# Nanobody variants against BamC

The target was BamC from Kangiella koreensis, an outer membrane protein assembly factor. The site was a mostly helical surface with exposed methionines and several charged side chains, bordered by loops and a little strand.

Target sequence: CSWFSAKDGTEDIDDRYMKSQQDLELQVPPNVKQIEVQDRYRVPEGVIITNRNAKGKALSLDPPQLLLVGGDGVREDSEQSHPTVWVRHQDTPFMNYVSRFMMQKNIPVISSTEKQISSDWISDEDEDIFSQYIGSYNLDGQRHKVTLEIIGQNANEVAVQARNTQSQRLVDDKWVTMNTSKTVASQFLNAFLGFYDTERTKEARERILEEGTINVSLGTNSQGQIALIAERDLIAIWEHLPSVLEDLNLSVSDRDQSAGIYYFNVKEPETGFWAWLWGNDETNAKVDMEPGDYQIHLAATTYGVSMTFKDEEGNLLDSNLVTKIYPEFAASFKSRGK

Starting nanobody: QVQLVESGGGLVQAGGSLRLSCAASGFTFSNYIMAWFRRAPGKEREFVAVISWSGHTTFYTDSVKGRFTISRDHAKNTVSLQMNSLRPEDTAVYYCAADSYGKYFDTPSRYDYWGQGTRVTVSA

Modelled complex:
Amino acid sequence: CSWFSAKDGTEDIDDRYMKSQQDLELQVPPNVKQIEVQDRYRVPEGVIITNRNAKGKALSLDPPQLLLVGGDGVREDSEQSHPTVWVRHQDTPFMNYVSRFMMQKNIPVISSTEKQISSDWISDEDEDIFSQYIGSYNLDGQRHKVTLEIIGQNANEVAVQARNTQSQRLVDDKWVTMNTSKTVASQFLNAFLGFYDTERTKEARERILEEGTINVSLGTNSQGQIALIAERDLIAIWEHLPSVLEDLNLSVSDRDQSAGIYYFNVKEPETGFWAWLWGNDETNAKVDMEPGDYQIHLAATTYGVSMTFKDEEGNLLDSNLVTKIYPEFAASFKSRGK
Amino acid sequence: QVQLVESGGGLVQAGGSLRLSCAASGFTFSNYIMAWFRRAPGKEREFVAVISWSGHTTFYTDSVKGRFTISRDHAKNTVSLQMNSLRPEDTAVYYCAADSYGKYFDTPSRYDYWGQGTRVTVSA
């Protein structure tokens, strides 16, 4: 059970240390739309603001700490007190990737559970990714402990949080406690996300080569915008998309293969007694979208193909809408590909 | 030529201890992660424990956590598995394995080199 014997009697020095921990080392400009952020992983209107914030607000300042390596299938959760991202995930237990990351990067581990892995001390004396990735900024004589934890999960996503739990500096041959850092935690999380993205990309390409089934998940494109991610090559998705739209009673109105764009129309619903009598309501769109003209922009990604939905004017659709229509598109794609 | 030679297996009573050792030769030991796998009668090989290149990082399968300890000795090019509080269900042939890539440390098919195995029998 506990193969670490109790360390000492004064105790819970770590608890005291934790209580005195400061989290304000990073001077974060107010580029955050704090209140709407709570529904970011469900992507309420405005949260995929990265597109809208790219117009003005996000550019006023660098995000506080998070670099989203690759961008596909990862979204930040700014409401958490520690760096947290939601990542697209299915099938393999997520913590297997954390374990592989720790092992492959030679990161010392003091505890491991189904939801959490905590490192032992990591210092600039290690030439592995941790010291090069986060220690390159004046880490002489410093050491840190970090934890990666699953703090939330839904059908397609896992929320992973990084915490810098202890930090020390060497003073006169003694390790002295120093404030923990969201920057250290964010750099550690980014290193993991880079590893995770590489692994998922390789697994997705292997699946694409072996299976005919087209799996689609909700994620982000290479620009950080909400998108559907199909685990198949671009040509296959291009060829299947008209059939998918037809399954959903949506009409292809035009396409531009060189730009990777499909244009489609959502017709006005036919309702009432006469539509019921003649069966015309059975041809109504099978997705909950306002009638009108829309675009789907296809781009090859490291995971397969991203499908980004835009309105007639080319503006990104609200993330709530994309999330709402995703299940029908995914189901139609899954029935293809054989 | 690469060789991984296990030793230290044998018969032991439940609750007892046993130390397995694996001598490695024919490759640069410090460039490889080292692992122990086991195969119980009628079962597939399963991951038991792994240790990183430097020895700083270890992982264990849940059924052996707290009872087994993996270690490595770079001067002797050996990896060891100290097995305490042994149970009858630990009965298996134990295999030493080495991999330079380290990516899928719990997956037998991804390991570069394997030993011949040493038999451990835990009597009730």
């Amino acid at each position: 059970c506990s193969w670490f014997s109790a360390k000492d009697g004064t105790e819970d020095i770590d608890d005291r240390y934790m209580k005195s921990q400061q989290d304000l080392e990073l001077q974060v400009p107010p580029n955050v739309k704090q209140i709407e952020v709570q529904d970011r992983y469900r992507v309420p209107e405005g949260v995929i603001i990265t597109n809208r914030n790219a117009k003005g607000k996000a550019l006023s300042l660098d995000p506080p700490q998070l670099l989203l390596v690759g961008g596909d299938g990862v979204r930040e959760d700014s409401e958490q007190s520690h760096p947290t991202v939601w990542v697209r995930h299915q099938d393999t237990p997520f913590m297997n990737y954390v374990s592989r990351f720790m092992m492959q990067k030679n990161i010392p581990v003091i505890s491991s559970t189904e939801k959490q892995i905590s490192s032992d001390w990591i210092s600039d004396e290690d030439e592995d990714i941790f010291s090069q990735y986060i220690g390159s900024y004046n880490l002489d004589g410093q050491r840190h402990k970090v934890t990666l934890e699953i703090i939330g999960q839904n059908a397609n996503e896992v929320a992973v949080q990084a915490r810098n739990t202890q930090s020390q500096r060497l003073v006169d041959d003694k390790w002295v406690t120093m404030n923990t850092s969201k920057t250290v935690a964010s750099q550690f999380l980014n290193a993991f996300l880079g590893f995770y993205d590489t692994e998922r990309t390789k697994e997705a390409r292997e699946r694409i080569l072996e299976e005919g089934t087209i799996n689609v998940s909700l994620g982000t494109n290479s620009q950080g915008q909400i998108a559907l991610i199909a685990e198949r090559d671009l040509i296959a998705i291009w060829e299947h998309l008209p059939s998918v739209l037809e399954d959903l009673n949506l009409s292809v109105s035009d396409r531009d293969q060189s730009a990777g764009i499909y244009y489609f129309n959502v017709k006005e619903p036919e309702t009432g007694f006469w539509a019921w009598l003649w069966g015309n309501d059975e041809t109504n769109a099978k997705v909950d979208m306002e009638p009108g003209d829309y675009q789907i922009h296809l781009a090859a990604t490291t995971y397969g193909v991203s499908m980004t939905f835009k309105d007639e004017e080319g503006n990104l659709l609200d993330s709530n809408l994309v999330t709402k229509i995703y299940p029908e598109f995914a189901a139609s794609f899954k029935s293809r590909g054989k | 030529q690469v060789q991984l030679v296990e030793s230290g297996g044998g018969l032991v009573q439940a609750g007892g201890s046993l130390r397995l050792s694996c001598a490695a030769s024919g490759f640069t030991f410090s460039n490889y992660i080292m692992a122990w796998f086991r195969r119980a009668p009628g079962k597939e090989r399963e991951f038991v424990a792994v240790i990183s290149w430097s020895g700083h990082t270890t992982f264990y399968t849940d059924s052996v956590k707290g009872r087994f300890t993996i270690s490595r000795d770079h001067a002797k090019n050996t990896v060891s598995l100290q097995m305490n509080s042994l149970r009858p269900e630990d009965t298996a042939v134990y295999y030493c394995a080495a991999d330079s890539y380290g990516k899928y440390f719990d997956t037998p098919s991804r390991y570069d080199y394997w030993g011949q195995g040493t038999r451990v029998t835990v009597s009730a």

All structures and outcomes here were computed, and none was checked by experiment. Numbering runs sequentially along each chain and follows no antibody scheme.

## 1. His56→Gln

His56, in the binder's CDR2, had no assignable contacts because the starting design could not be placed reliably on BamC. With glutamine, predicted affinity stayed about level. The placement remained too uncertain to interpret, and the starting design was kept.

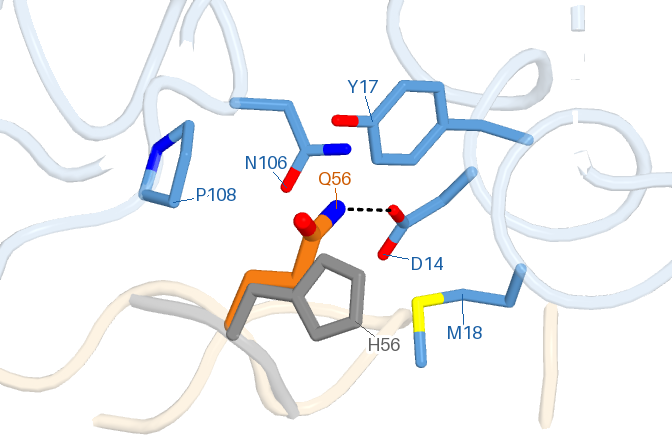
His56→Gln, with the old side chain in gray, the new one in orange, and target residues including Asn106 and Pro108 in blue. Only one of the repeated predictions is pictured each time, with dashes for its possible hydrogen bonds; the text goes by what most predictions agree on, which may be fewer bonds.

## 2. His56→Met

The same histidine, with no known partners, gave way to a flexible, nonpolar methionine. This design was a poorer predicted binder. It also lacked a dependable pose, so no contact explained the decline, and histidine stayed.

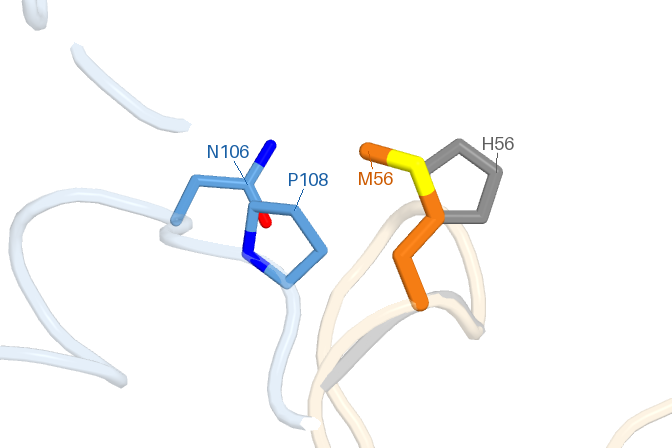
His56→Met beside target Asn106 and Pro108.

## 3. His56→Arg

A long, positively charged arginine next took the place of the unplaced histidine. The replacement was predicted to boost binding. The nanobody now adopted a defined pose, with Arg56 lying against target Pro108 and forming a salt bridge to target Asp126. Charge pairing, which neither glutamine nor methionine could offer, probably anchored CDR2. Arg56 was carried forward.

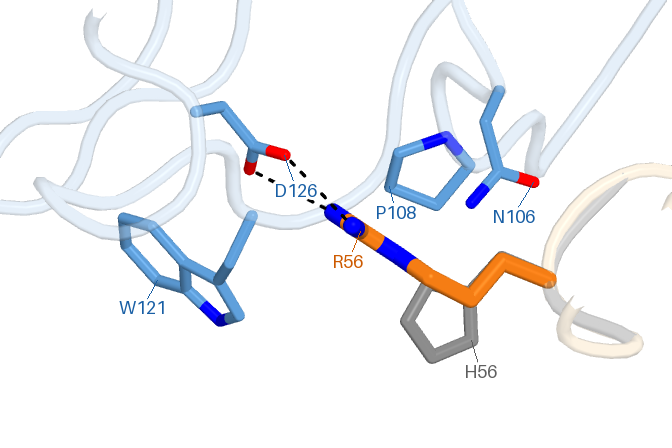
His56→Arg with target Asn106, Pro108, Trp121 and Asp126.

## 4. Lys103→Leu

In the binder's CDR3, Lys103 formed a salt bridge with target Glu199 but sat near the like-charged target Lys202. Leucine left predicted affinity essentially unchanged. In a shifted pose it contacted target Arg16, Gln104, Phe195 and Glu199. Added packing and relief from repulsion may have offset the lost salt bridge. Lysine was retained.

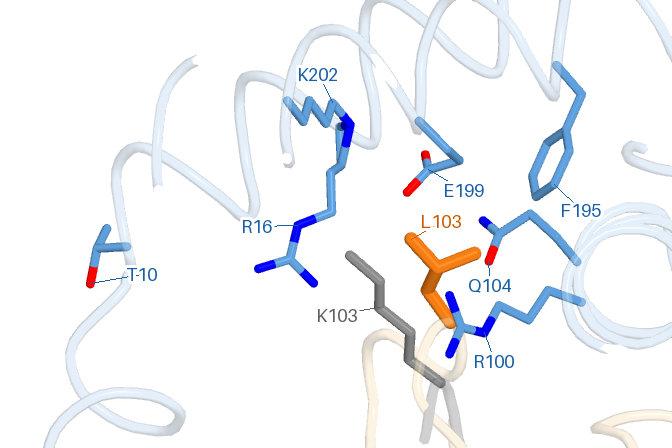
Lys103→Leu among target residues including Gln104, Phe195, Glu199 and Lys202.

## 5. Lys103→Trp

The lysine paired with target Glu199 was then exchanged for tryptophan. Predicted affinity fell, and the replacement was dropped. The indole reached target Gln104, Phe195 and Glu199, but the nanobody moved. Despite new contacts elsewhere, binder Trp53 lost target Gln104 and binder Phe59 lost target Met102, suggesting that the bulky ring was accommodated at CDR2's expense.

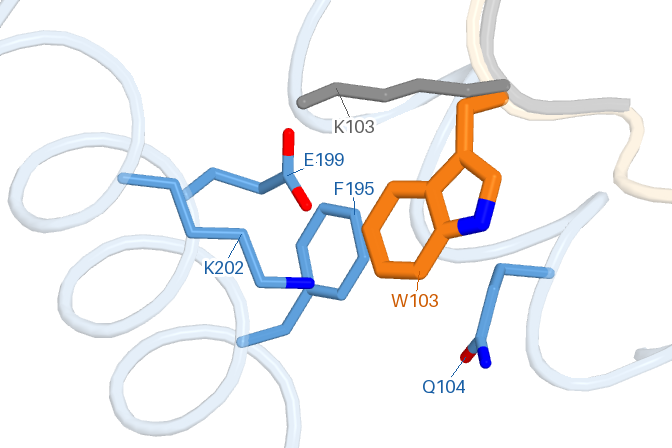
Lys103→Trp with target Gln104, Phe195, Glu199 and Lys202.

## 6. Phe59→Trp

Phe59 of CDR2 rested on target Ser99, Met102, Met103 and Ile117. Enlarging it to tryptophan was predicted to diminish binding sharply. No reliable pose remained, perhaps because this largely hydrophobic patch had no room for a second ring. Phenylalanine stayed.

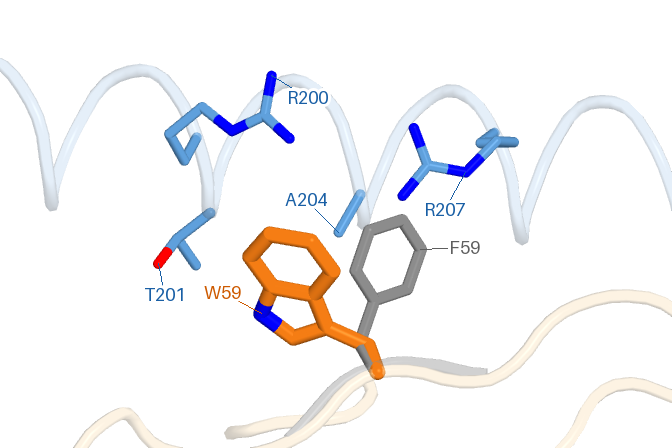
Phe59→Trp, drawn with target Arg200, Thr201, Ala204 and Arg207.

## 7. Lys103→Tyr

Binder Lys103, still close to target Glu199 and Lys202, became tyrosine. The result was a better predicted binder and became the best design so far. Tyr103 packed against target Arg100, Gln104, Phe195 and Glu199, and hydrogen-bonded to Arg100 and Glu203. The pose also adjusted, bringing binder Thr57 onto target Met102. Leucine and tryptophan had reached much the same surface, so tyrosine's advantage plausibly came from a moderately sized ring with a polar tip.

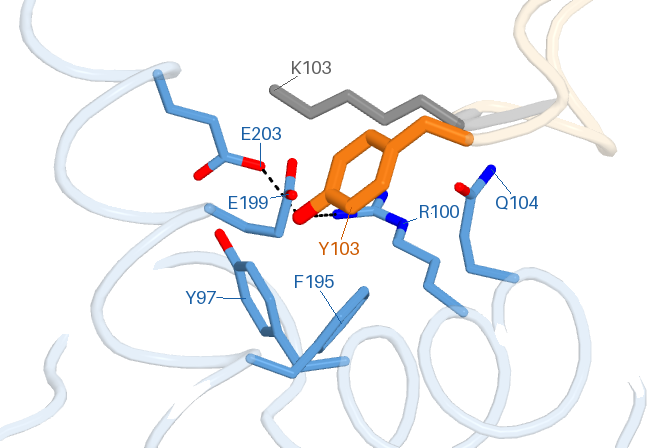
Lys103→Tyr among target residues including Arg100, Phe195, Glu199 and Glu203.

## 8. Asn31→Arg

Asn31 in CDR1 made no lasting contact with BamC. Arginine there made little difference to predicted binding, and it found no steady partner either. As the pose shifted, binder Arg56 gained contacts while binder Arg110 lost its salt bridge to target Glu206, changes that may have cancelled out. Asparagine was kept.

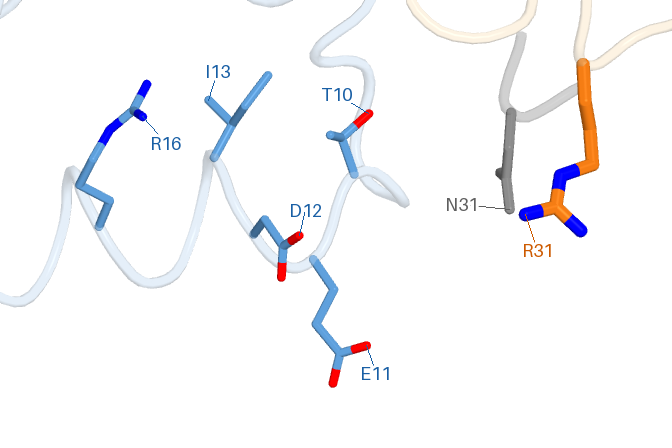
Asn31→Arg with target Thr10, Glu11, Asp12, Ile13 and Arg16.

## 9. Ser52→Phe

The small Ser52 of CDR2 touched target Met103 and hydrogen-bonded to target Asn106. With phenylalanine, predicted affinity fell steeply, and the nanobody could no longer be placed with confidence. The ring could not make that hydrogen bond and probably crowded the target loop. Serine remained.

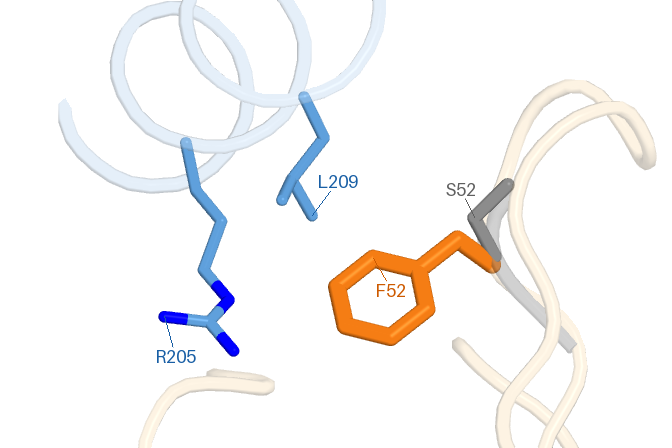
Ser52→Phe, drawn with target Arg205 and Leu209.

## 10. Val50→Gly

Val50, also in CDR2, leaned on target Met103. Removing its side chain gave a far poorer predicted binder with no trustworthy pose. Glycine may have left a cavity or made the local backbone too flexible, and it was not adopted.

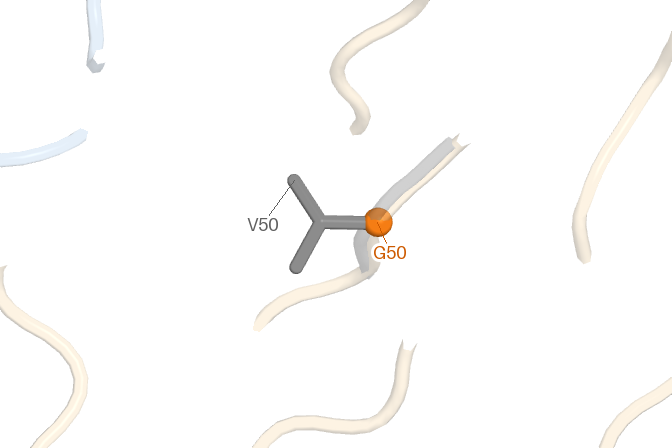
Val50→Gly, with no target residue near enough to be drawn.

## 11. Val50→Ala

The same valine against target Met103 was shortened to alanine. Predicted affinity rose markedly, making this the best design so far. Ala50 only grazed Met103, but the nanobody resettled: binder Tyr101 gained a hydrogen bond to target Glu199, and binder Asp106 a salt bridge to target Arg100. Some contacts went, including that of binder Thr57 with target Met102. A methyl group may have left room for better CDR3 seating while preserving support that glycine lacked.

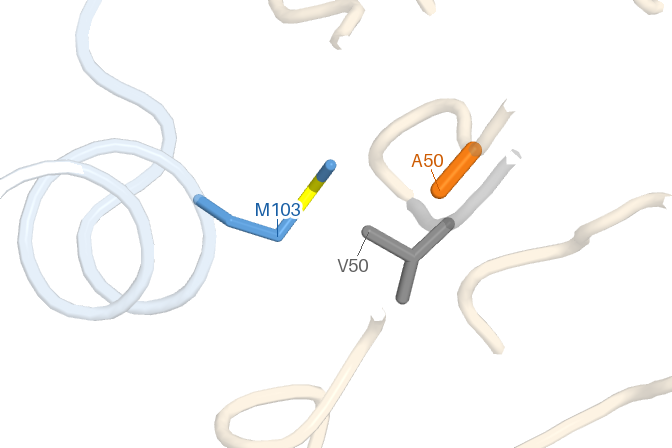
Val50→Ala beside target Met103.

## 12. Arg56→Gly

Binder Arg56 now lay along target Asn106 and Pro108, hydrogen-bonded to the Asn106 backbone and paired with target Asp126. Glycine was predicted to diminish binding greatly. The defined pose vanished even with Ala50 and Tyr103 present, consistent with an anchoring role for the arginine, which was retained.

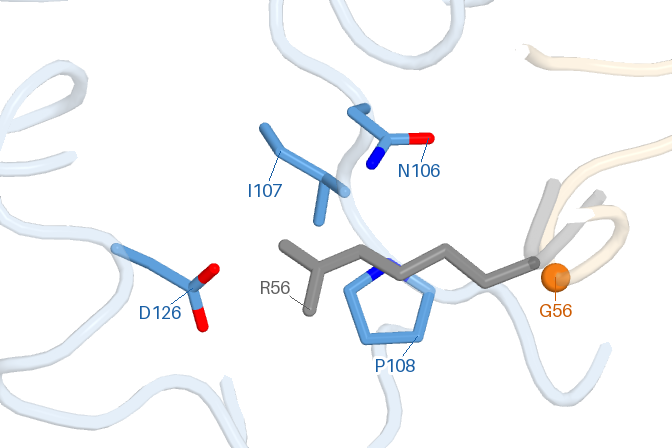
Arg56→Gly with target Asn106, Ile107, Pro108 and Asp126.

## 13. Tyr103→Gln

Binder Tyr103 covered target Arg100, Gln104, Phe195 and Glu199. The glutamine design was a much poorer predicted binder and was set aside. Gln103 hydrogen-bonded to Gln104 and Glu199 but kept packing only against Gln104. In the altered pose, binder Tyr101 lost its own hydrogen bonds to those two target residues. Polar contacts apparently could not substitute for the ring's broad surface.

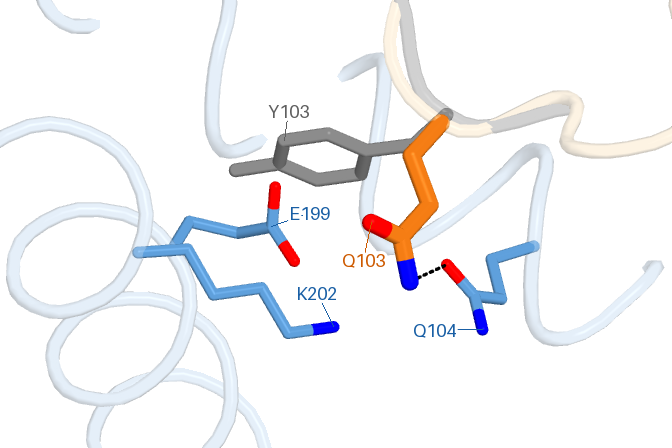
Tyr103→Gln with target Gln104, Glu199 and Lys202.

## 14. Phe59→Trp

This replacement was repeated with Ala50 and Tyr103 in place, where binder Phe59 touched target Ser99, Met102, Met103, Ser112 and Ile117. Predicted affinity again fell heavily, and no convincing pose emerged. The same result in both backgrounds suggested a size limit set by the patch itself, and Phe59 stayed.

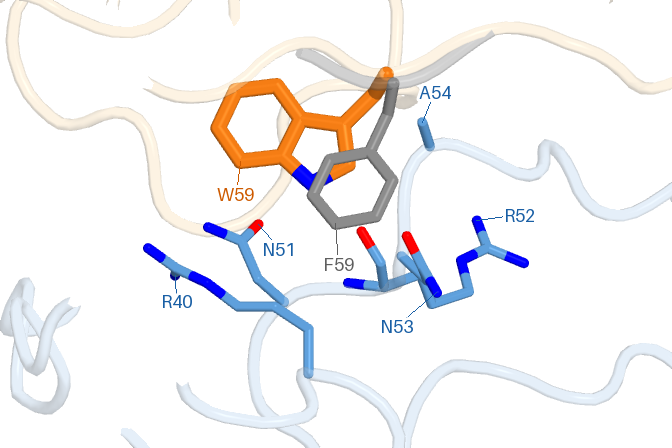
Phe59→Trp, drawn with target Arg40, Asn51, Arg52, Asn53 and Ala54.

## What the predictions favored

The best design overall was design 11, carrying Val50→Ala/His56→Arg/Lys103→Tyr. It was a far better predicted binder than the start, with a confidently modelled interface.

Final nanobody: QVQLVESGGGLVQAGGSLRLSCAASGFTFSNYIMAWFRRAPGKEREFVAAISWSGRTTFYTDSVKGRFTISRDHAKNTVSLQMNSLRPEDTAVYYCAADSYGYYFDTPSRYDYWGQGTRVTVSA

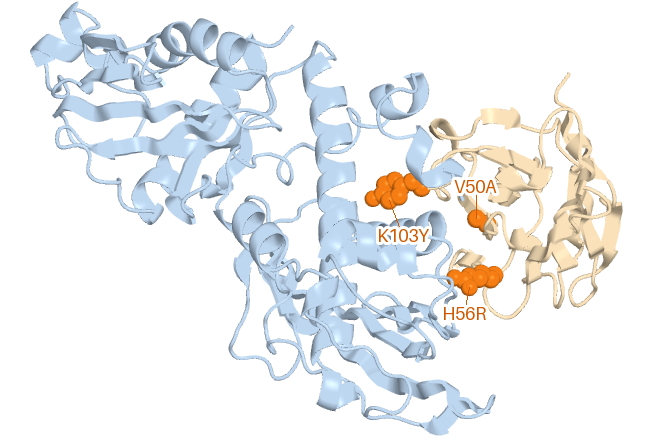
The final complex, with BamC in pale blue, the nanobody in pale orange and the side chains that differ from the start as orange spheres.

In CDR2, the predictions favored arginine at 56 to reach target Asp126, phenylalanine at 59 on the patch around target Met102 and Met103, and a small hydrogen-bonding serine at 52 beside target Asn106. At binder position 50, alanine was preferred to both valine and glycine.

In CDR3, they favored tyrosine at 103, spanning target Arg100, Gln104, Phe195 and Glu199. Its neighbors were not varied but also carried the modelled interface: the aromatic Tyr101, Tyr104 and Phe105 lay against the target helices, while Asp106 and Arg110 paired with target Arg100 and Glu206, respectively.

The predictions disfavored extra bulk at binder positions 52 and 59, glycine at 50 or 56, methionine at 56, and tryptophan or glutamine at 103.